# Shaping a nanobody against a DUF4286 protein

Our starting design is a 125-residue nanobody that sits across helices and strands of its target, a DUF4286 family protein from Bacteroidota. Every structure and outcome here is a model's prediction, untested by experiment.

Target sequence: MIIERNVFQLRFGTAKESIQIWKEILDEAKKSNMHTPEIRLLTDISGRAYTLVMEIHLKSFTDINPKNTLWVSSPRFQELYRKFVPLCESAVREYYKIEQLI

Starting nanobody: QVQLVESGGGVVQTGDSLMLSCTVSGHNFAFYDLGWFRQTPRKQREFVAAISASLGATIYGNSVKGRFTVSRDNAKNMVYLRMNSLKPEDTAVYFCAVNLGRAIGFERPEQYDYWGQGTQVTVSS

Here is the predicted structure of the unmutated complex.
């Protein structure tokens, strides 16, 4: 089990708009595909302010099915992503292996 | 170091299709975001398409949307660009590129860490 963790550092004052855009992105994903992986959208409650995290829960990279991810190729996703990019100061993508769940 | 080698370029007619391939070295290919850019003489590199690592999310430049498709094969360490309905204005040198972990700005050349040498595509009338 792998977690892809996208950590976005948002420009000051853009948190509300950024969260709204990502909620809309995730709504489109849910509507268009029953096999959407588990995705978590997180914001800071402590630590570095204006931090937005999007986590994707994957079994492995070899389990990615293009038909199950077609929503990210849609014109609507591309439109929303382009609206998000200017609100973001920087981004880092991290991968974690889940060693144990209890 | 990541090495990229494009292939599949050539001379075609208006309306034809062509598929470009890019072989990417290394065992970390599955974690890379991949992009295609093109350049004509005297112009800056134009964004063509990108595909993300895990979900295979795709983004296209406005001039190619609906005609071009980017894809990847993680087992073969390859990224592809299928170009349909080619026009003379698609004539350019096409480059593949690797982004090592930036989740935004895929359309910006400066966000890419390694580049291929390029392959020429020429579309005649």
């Amino acid at each position: 089990m792998i977690i892809e963790r996208n950590v976005f550092q948002l420009r000051f004052g853009t948190a509300k708009e950024s969260i709204q855009i990502w909620k809309e992105i995730l709504d489109e994903a849910k509507k268009s595909n029953m096999h959407t992986p588990e995705i978590r959208l997180l914001t800071d409650i402590s630590g570095r302010a204006y931090t937005l995290v999007m986590e994707i829960h994957l079994k492995s990279f070899t389990d990615i099915n293009p038909k199950n991810t077609l929503w990210v190729s849609s014109p609507r996703f591309q439109e929303l992503y382009r609206k998000f990019v200017p609100l973001c100061e920087s981004a880092v993508r991290e991968y974690y292996k889940i060693e144990q769940l209890i | 170091q990541v090495q990229l080698v494009e292939s599949g370029g050539g001379v075609v007619q208006t309306g034809d299709s062509l598929m470009l391939s890019c072989t990417v070295s290394g065992h970390n290919f599955a974690f890379y975001d991949l992009g295609w850019f093109r350049q004509t003489p005297r112009k800056q590199r134009e964004f063509v398409a990108a595909i993300s690592a895990s979900l295979g999310a795709t983004i296209y430049g406005n001039s190619v949307k609906g005609r071009f498709t980017v894809s990847r094969d993680n087992a073969k360490n390859m990224v592809y660009l299928r170009m349909n309905s080619l026009k003379p204005e698609d004539t350019a040198v096409y480059f593949c590129a690797v982004n090592l972990g930036r989740a935004i700005g895929f359309e910006r050349p400066e966000q890419y860490d390694y580049w291929g040498q390029g392959t020429q595509v020429t579309v005649s009338s």

Numbering runs sequentially along each chain, with no antibody scheme. Of the nanobody's three binding loops, CDR1 rests on the target's Phe61 and Tyr95 and forms a salt bridge with Arg93. CDR2 reaches from the target's Glu4 to helical residues around Trp71 and Tyr81, while CDR3 lies between its Arg93 and Val85. Each variant is made from the best design so far and compared with it. Mutated residues always belong to the nanobody, and the partners they touch belong to the target.

## CDR2 and its neighbors

We begin with valine in place of Ala30, threonine in place of Ser54, tyrosine in place of Gly56 and phenylalanine in place of Ala57. Ala30 touches Phe61, Ser54 hydrogen-bonds to Glu4, Gly56 grazes Val72 and Ser73, and Ala57 rests on Val72. Does this set improve or worsen binding?

Result: It improves predicted binding, and all four mutations are carried forward. Val30 keeps Phe61, and Thr54 keeps its hydrogen bond while adding the target's Leu58, Phe61 and Tyr95. Tyr56 meets Pro66, and Phe57 spans Val72, Phe77 and Tyr81. Covering more hydrophobic surface probably helps, though no single mutation can take the credit.

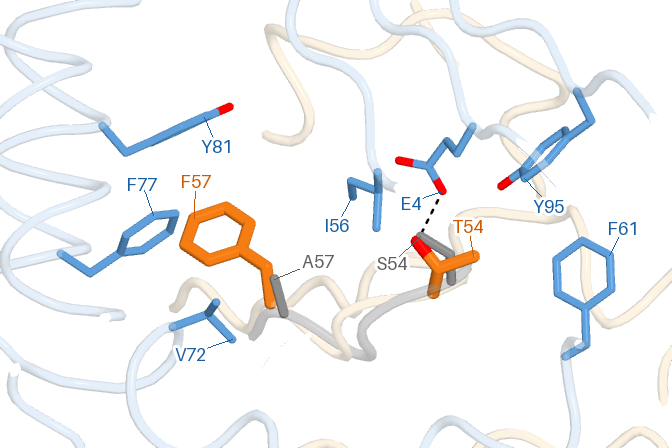
Threonine in place of Ser54 and phenylalanine in place of Ala57, with old side chains gray, new ones orange, and target residues including Glu4, Phe77 and Tyr81 blue. In every panel, a dashed line is a polar contact in that particular model; the text counts only contacts that most of the models share.

Thr58 hydrogen-bonds to Ser73 and, through backbone, to Gln78. Would I regret ordering tyrosine in place of Thr58?

Result: Probably; predicted binding gets worse. Tyr58 lies against Val72 and Ser73 without either bond. The nanobody's Leu55 also loses its backbone bond to Thr69, and its Phe57 leaves Val72, suggesting that the ring crowds the loop.

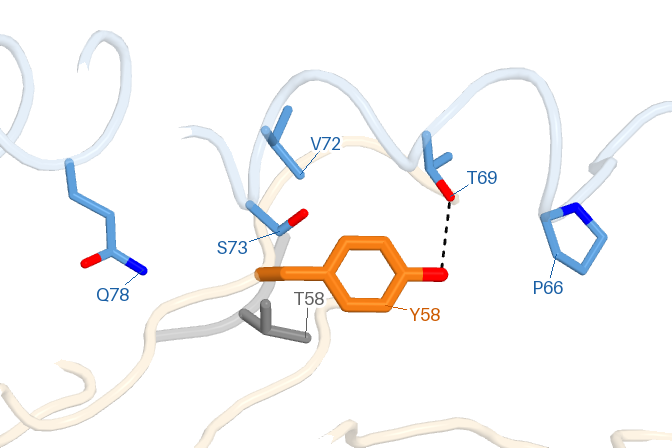
Tyrosine in place of Thr58, near the target's Val72, Ser73 and Gln78.

Take methionine in place of Phe31, glutamate in place of Asp33, leucine in place of Phe57 and asparagine in place of Glu107. Phe31 covers Phe61 and Tyr95, Asp33 pairs with Arg93, Phe57 sits on Val72, Phe77 and Tyr81, and Glu107 brushes Tyr81. Would this variant bind less well?

Result: Yes, far less well in the prediction, which finds no reliable pose. Removing two aromatic rings may contribute, but the effects cannot be separated.

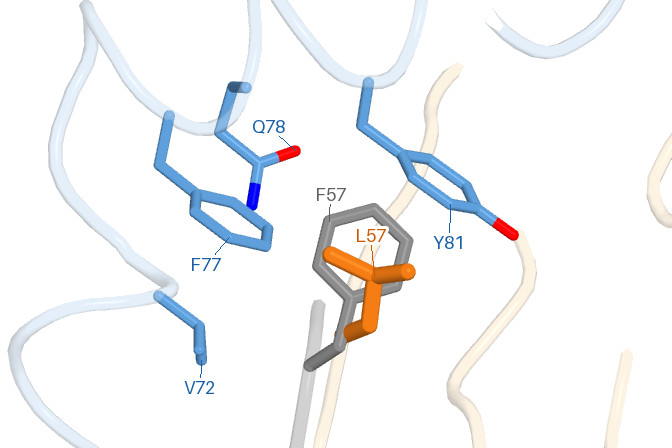
Leucine in place of Phe57, with the target's Val72, Phe77 and Tyr81.

Now try leucine in place of Phe57 alone, at that same patch of Val72, Phe77 and Tyr81. Does affinity go up or down?

Result: Down, by the model's estimate. Leu57 keeps Phe77 and Tyr81 but misses Val72, and the nanobody's Gly105 loses its backbone bond to Tyr81. A broad, flat ring seems to cover this patch better than a branched chain.

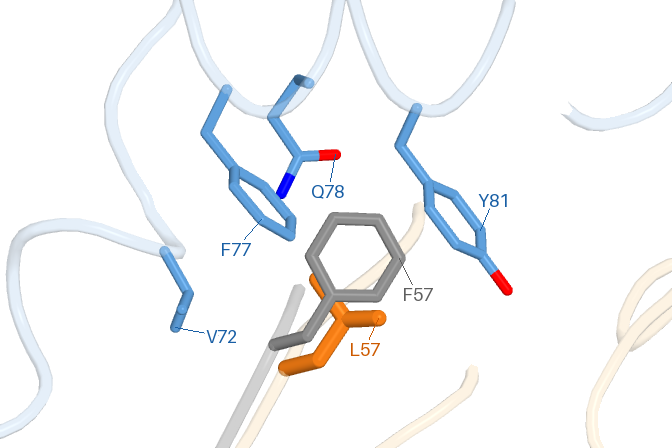
Leucine in place of Phe57, beside the target's Val72, Phe77, Gln78 and Tyr81.

Consider glutamine in place of Ala53, arginine in place of Thr54, isoleucine in place of Tyr56 and leucine in place of Thr58. Ala53 skims Arg93 and Tyr95, Thr54 bonds to Glu4, Tyr56 touches Pro66, and Thr58 bonds to Ser73 and Gln78. Is binding improved or worsened?

Result: It is predicted to be much worse. Gln53 bonds to Glu4 and Tyr95, Arg54 forms a salt bridge with Glu4, and Ile56 meets Val72. But Leu58 gives up Ser73, and the nanobody's Val30 and Leu55 leave Phe61 and Trp71, respectively. The new polar contacts may come at the expense of a close fit.

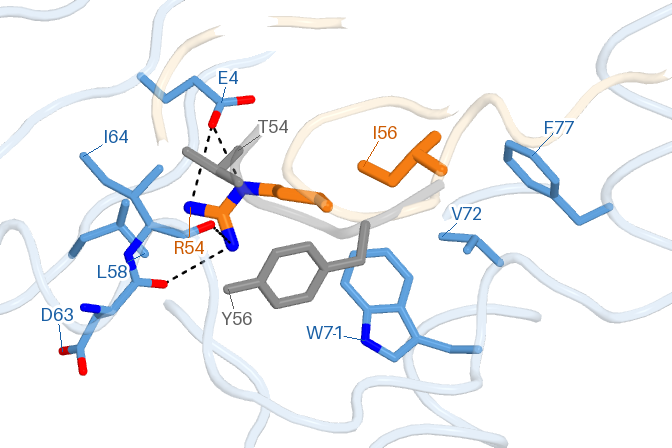
Arginine in place of Thr54 and isoleucine in place of Tyr56, near the target's Glu4, Trp71 and Val72.

## Around Tyr81 and Pro66

Glu107 makes only glancing contact with Tyr81. Is arginine in place of Glu107 an order I'd regret?

Result: Probably; modelled binding weakens. Arg107 finds no lasting partner. The nanobody's Ile59 and Gly105 lose contacts with Tyr81, although its Ile104 gains a backbone bond there. Repulsion from the target's nearby Arg82 is a plausible cause.

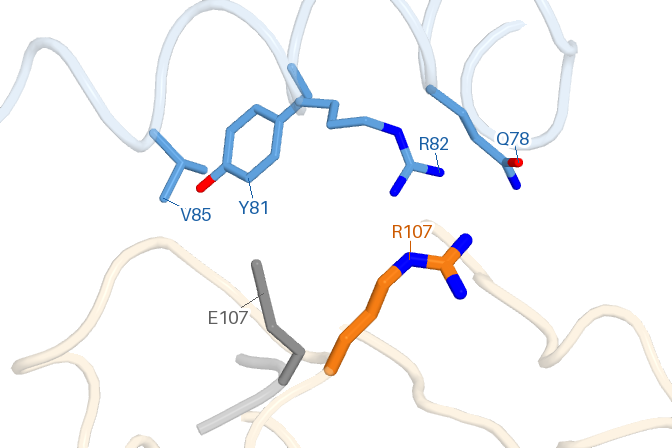
Arginine in place of Glu107, with the target's Tyr81 and Arg82.

Tyr56 leans on Pro66. Would a variant with leucine in place of Tyr56 bind less well?

Result: No, it is expected to bind about as well, and the tyrosine stays. Leu56 touches Ile64, Asn65 and Pro66, while the nanobody's Ile59, Tyr60 and Glu107 gain contacts with Arg82. Position 56 apparently does not require a ring.

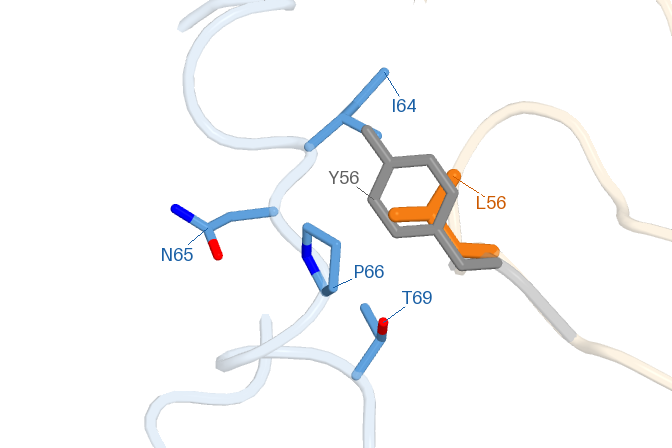
Leucine in place of Tyr56, beside the target's Ile64, Asn65 and Pro66.

## Between the strands and Trp71

Next come leucine in place of Thr54, phenylalanine in place of Leu55, valine in place of Ala103 and glutamate in place of Arg108. Thr54 bonds to Glu4, and Leu55 nestles against the target's Ile56, Trp71 and Val72. Ala103 lightly touches strand residues including Ala91, and Arg108 grazes Val85. Which way does affinity move?

Result: Sharply down in the prediction, with no dependable binding pose. Three side chains grow and position 54 loses its hydroxyl, so poor fit is a reasonable guess.

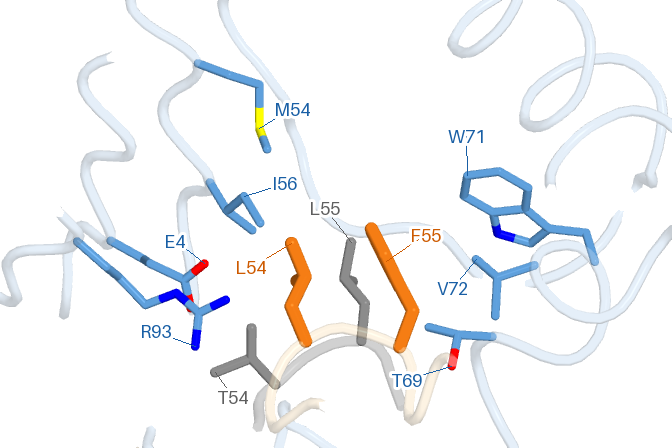
Leucine in place of Thr54 and phenylalanine in place of Leu55, with the target's Glu4, Ile56 and Trp71.

Another variant has methionine in place of Ala53, isoleucine in place of Thr54, valine in place of Ile59 and tyrosine in place of Phe106. Ala53 lies near Arg93 and Tyr95, Thr54 bonds to Glu4, and Ile59 and Phe106 both contact Tyr81. Does this help or hurt binding?

Result: It hurts predicted binding badly, and the model cannot settle on a pose. Isoleucine branches like threonine but offers Glu4 no side-chain hydrogen bond, which may be part of the trouble.

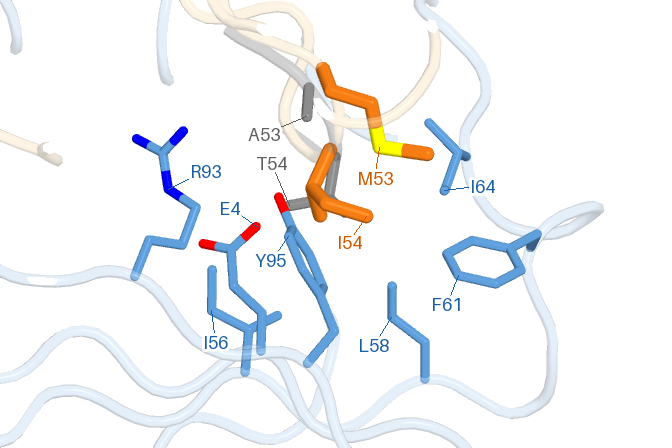
Methionine in place of Ala53 and isoleucine in place of Thr54, near the target's Glu4, Arg93 and Tyr95.

Now take arginine in place of Phe31, arginine in place of Leu55, tryptophan in place of Gly101 and methionine in place of Glu107. Phe31 and Leu55 sit on hydrophobic patches around Phe61 and Trp71, Gly101 pairs backbone to backbone with Arg93, and Glu107 brushes Tyr81. Would I regret this order?

Result: Probably; computed binding is far worse, and the pose is uncertain. Burying charges in oily patches could be costly, as could a bulky ring at the backbone pairing.

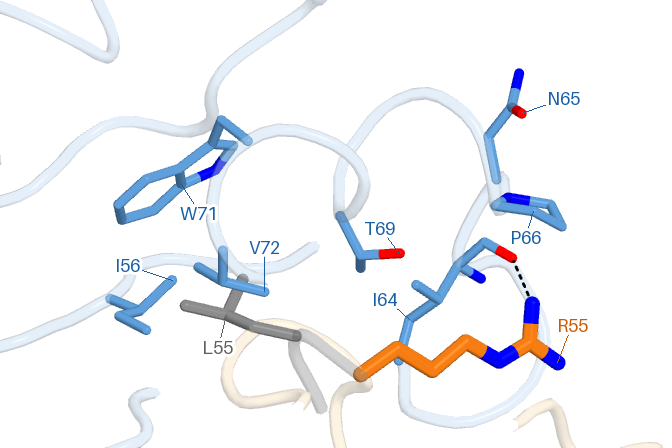
Arginine in place of Leu55, with the target's Ile56, Trp71 and Val72.

## CDR3 along the helix and strands

Arg108 only just reaches Val85. Would glutamate in place of Arg108, on its own, make the nanobody bind less well?

Result: No, it is predicted to bind better, and Glu108 is carried forward. It has no steady partner itself, but the target's Arg82 now packs with Ile59, bonds to the backbone at Tyr60 and forms a salt bridge with Glu107. The Leu56 variant gained these contacts without benefit, so a better charge balance near Arg82 may be what matters. This mutation also appeared in a poorly scoring set, a reminder that groups can hide useful changes.

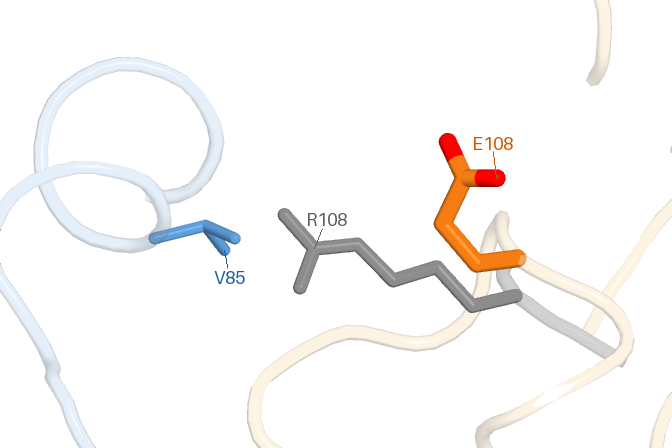
Glutamate in place of Arg108, near the target's Val85.

Phe106 rests against Tyr81. Does tyrosine in place of Phe106, alone this time, push affinity up or down?

Result: Neither direction, the model suggests, so phenylalanine remains. Tyr106 preserves the packing and adds a backbone bond to Tyr81. The ring they share seems to matter more than the hydroxyl.

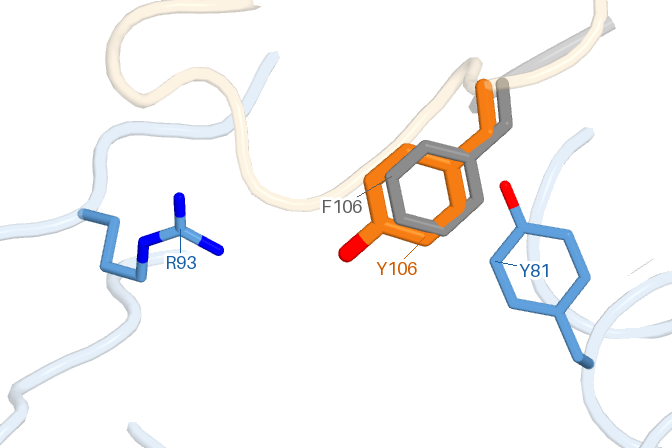
Tyrosine in place of Phe106, with the target's Tyr81 and Arg93.

Ala103 makes light contact with Ala91. Does threonine in place of Ala103 improve or worsen binding?

Result: It worsens predicted binding. Thr103 touches Ala91 just as lightly, and the nanobody's Phe31 gains a backbone bond to Arg93. The contacts do not explain the decline.

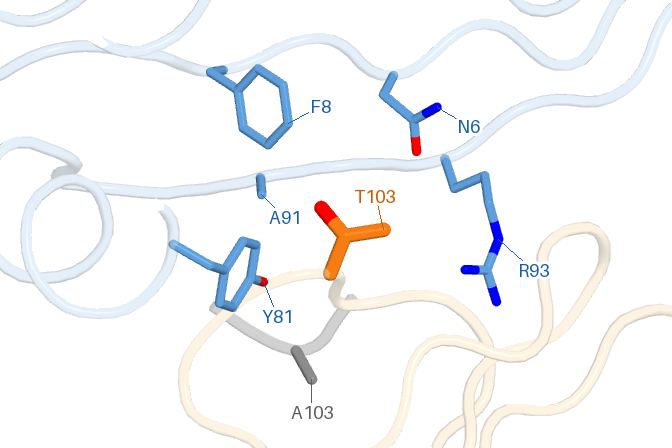
Threonine in place of Ala103, with the old binder overlaid on the new pose near the target's Phe8, Ala91 and Arg93.

## CDR2 and the Phe77 patch

Phe57 currently covers Val72, Phe77, Gln78 and Tyr81. Would I regret glycine in place of Phe57?

Result: Very likely; modelled binding falls steeply. Gly57 scarcely reaches Val72 and Ser73. The nanobody's Tyr56 leaves Pro66, and its Ile59 leaves Tyr81 and Arg82, despite some gains elsewhere. The ring probably both covers the patch and steadies the loop.

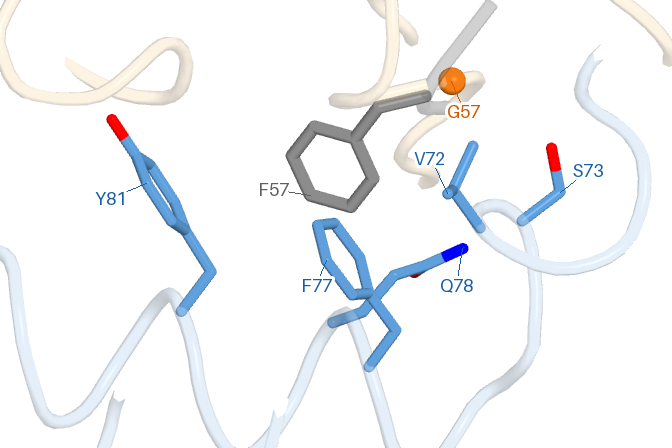
Glycine in place of Phe57, beside the target's Val72, Phe77 and Tyr81.

Consider serine in place of Phe31, methionine in place of Thr54, phenylalanine in place of Tyr56 and phenylalanine in place of Thr58. Phe31 covers Phe61 and Tyr95, Thr54 bonds to Glu4 and Tyr95, Tyr56 touches Ile64 and Pro66, and Thr58 bonds to Ser73 and Gln78. Would this bind less well?

Result: Yes, far less well, as predicted by the model. Ser31 loses Phe61, and Phe58 loses Ser73. The new methionine trades its predecessor's hydrogen bonds for packing on the target's Asn6, Trp22 and Met54. Phe56 adds Asn65 and Thr69, which apparently cannot compensate.

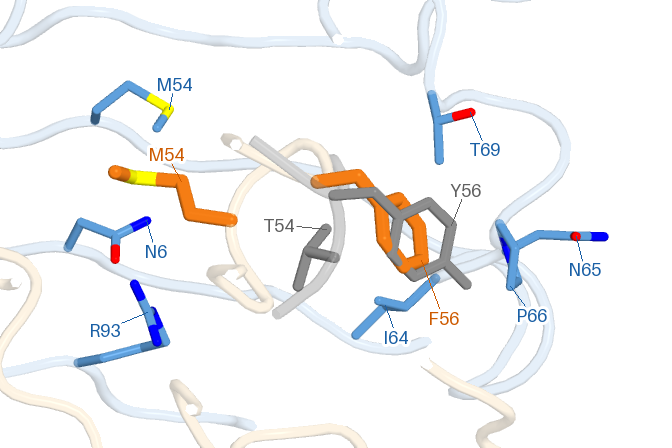
Methionine in place of Thr54 and phenylalanine in place of Tyr56, with the old binder overlaid on the new pose near the target's Asn6, Met54 and Pro66.

Try methionine in place of Phe31, asparagine in place of Thr54, tyrosine in place of Phe57 and glutamine in place of Thr58. The outgoing rings cover the Phe61 and Phe77 patches, while Thr54 bonds to Glu4 and Tyr95, and Thr58 to Ser73 and Gln78. Up or down for affinity?

Result: Far down in the calculation, and the pose shifts. Met31 keeps its packing, but Asn54 loses Tyr95, Tyr57 retains only Tyr81, and Gln58 loses Ser73. The nanobody's Leu55 leaves the target's Ile56, Thr69 and Trp71. These similar-looking replacements together seem to unseat CDR2.

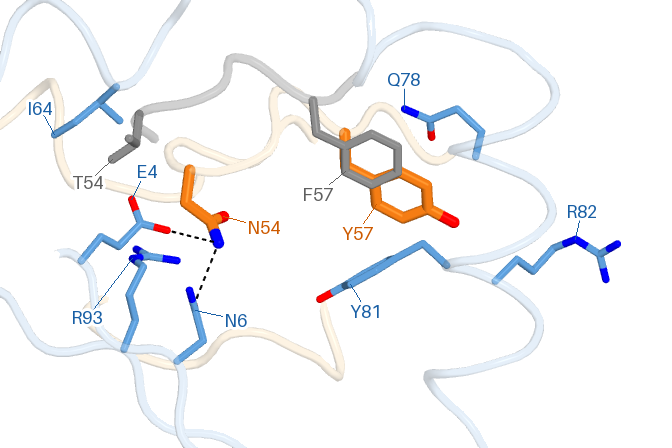
Asparagine in place of Thr54 and tyrosine in place of Phe57, near the target's Glu4, Gln78 and Tyr81.

At the patch of Val72, Phe77, Gln78 and Tyr81, does asparagine in place of Phe57 improve or worsen binding?

Result: It greatly worsens predicted binding, leaving no trustworthy pose. A short polar amide is likely a poor match for this largely hydrophobic surface.

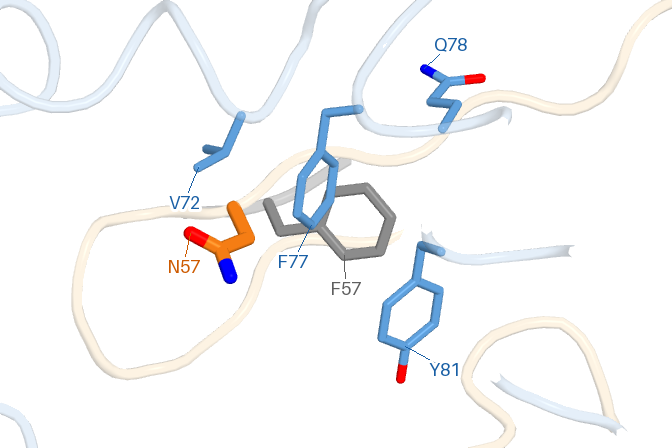
Asparagine in place of Phe57, with the target's Val72, Phe77 and Tyr81.

## From Arg93 to Val85

Asp33 forms a salt bridge with Arg93. Is alanine in place of Asp33 something I'd regret ordering?

Result: No, predicted binding improves, and Ala33 is carried forward. It hardly touches Arg93, but the nanobody's Phe31 and Asn99 now hydrogen-bond to that residue. Some contacts lapse, including the bond from Thr58 to Ser73. Perhaps the salt bridge did not repay the cost of stripping water from the aspartate, and removing it lets Arg93 settle among other partners.

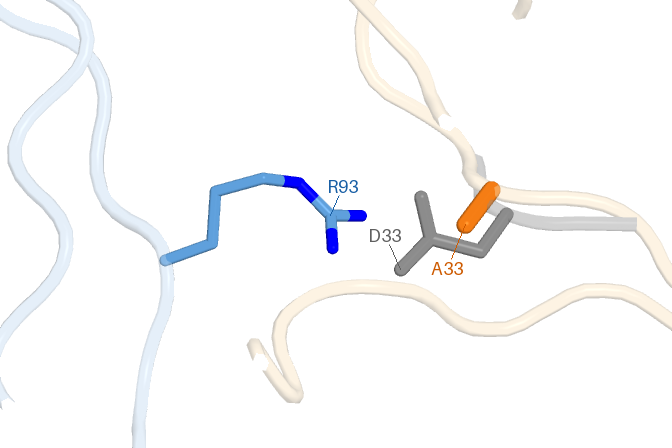
Alanine in place of Asp33, beside the target's Arg93.

Ile104 packs among Tyr81, Phe84, Val85, Cys88 and Ala91. Would alanine in place of Ile104 bind less well?

Result: No, about as well in the model, and isoleucine is retained. Ala104 makes only faint contacts, while the nanobody's Ala103 settles on Phe8. That may compensate, but the contacts do not fully explain the tolerance.

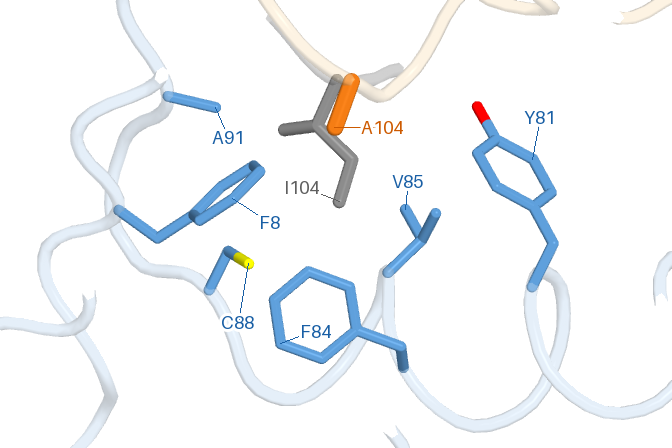
Alanine in place of Ile104, among the target's Tyr81, Phe84, Val85 and Cys88.

## What this target wants

The best design overall carries Val30, Ala33, Thr54, Tyr56, Phe57 and Glu108. It is predicted to bind far better than the starting nanobody, with a confidently modelled interface.

Final nanobody: QVQLVESGGGVVQTGDSLMLSCTVSGHNFVFYALGWFRQTPRKQREFVAAISATLYFTIYGNSVKGRFTVSRDNAKNMVYLRMNSLKPEDTAVYFCAVNLGRAIGFEEPEQYDYWGQGTQVTVSS

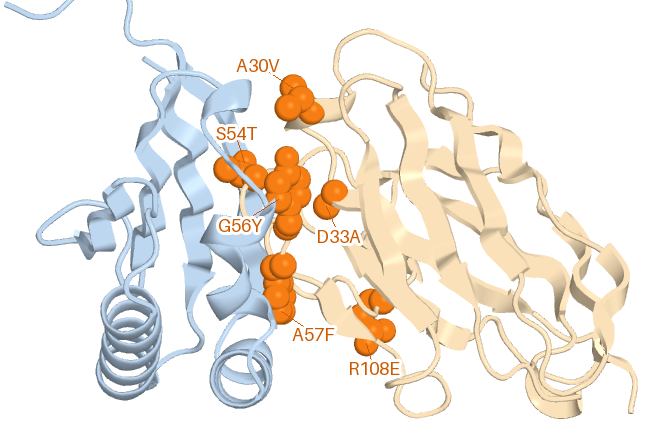
The final complex, with the target pale blue, the nanobody pale orange and side chains that differ from the start as orange spheres.

The predictions most clearly favor phenylalanine at nanobody position 57, over the target's Val72, Phe77 and Tyr81; leucine, glycine and asparagine each do worse. They also favor compact threonines at 54, bonding to the target's Glu4 and Tyr95, and at 58, where tyrosine is a setback. Hydrophobic Phe31 and Leu55 cover the target's Phe61 and Trp71. The evidence for 31, 54 and 55 is softer, because they change only in groups.

Around the target's Arg93, the models prefer alanine at 33 and backbone hydrogen bonds from CDR3, with a small alanine at 103. Near its Arg82, they favor glutamate over arginine at both 107 and 108. There is some freedom at 56, 104 and 106, which individually tolerate leucine, alanine and tyrosine, respectively.

The changes to avoid, on these predictions, are shrinking or polarizing position 57, crowding the threonines of CDR2, and adding positive charge near the target's Arg82.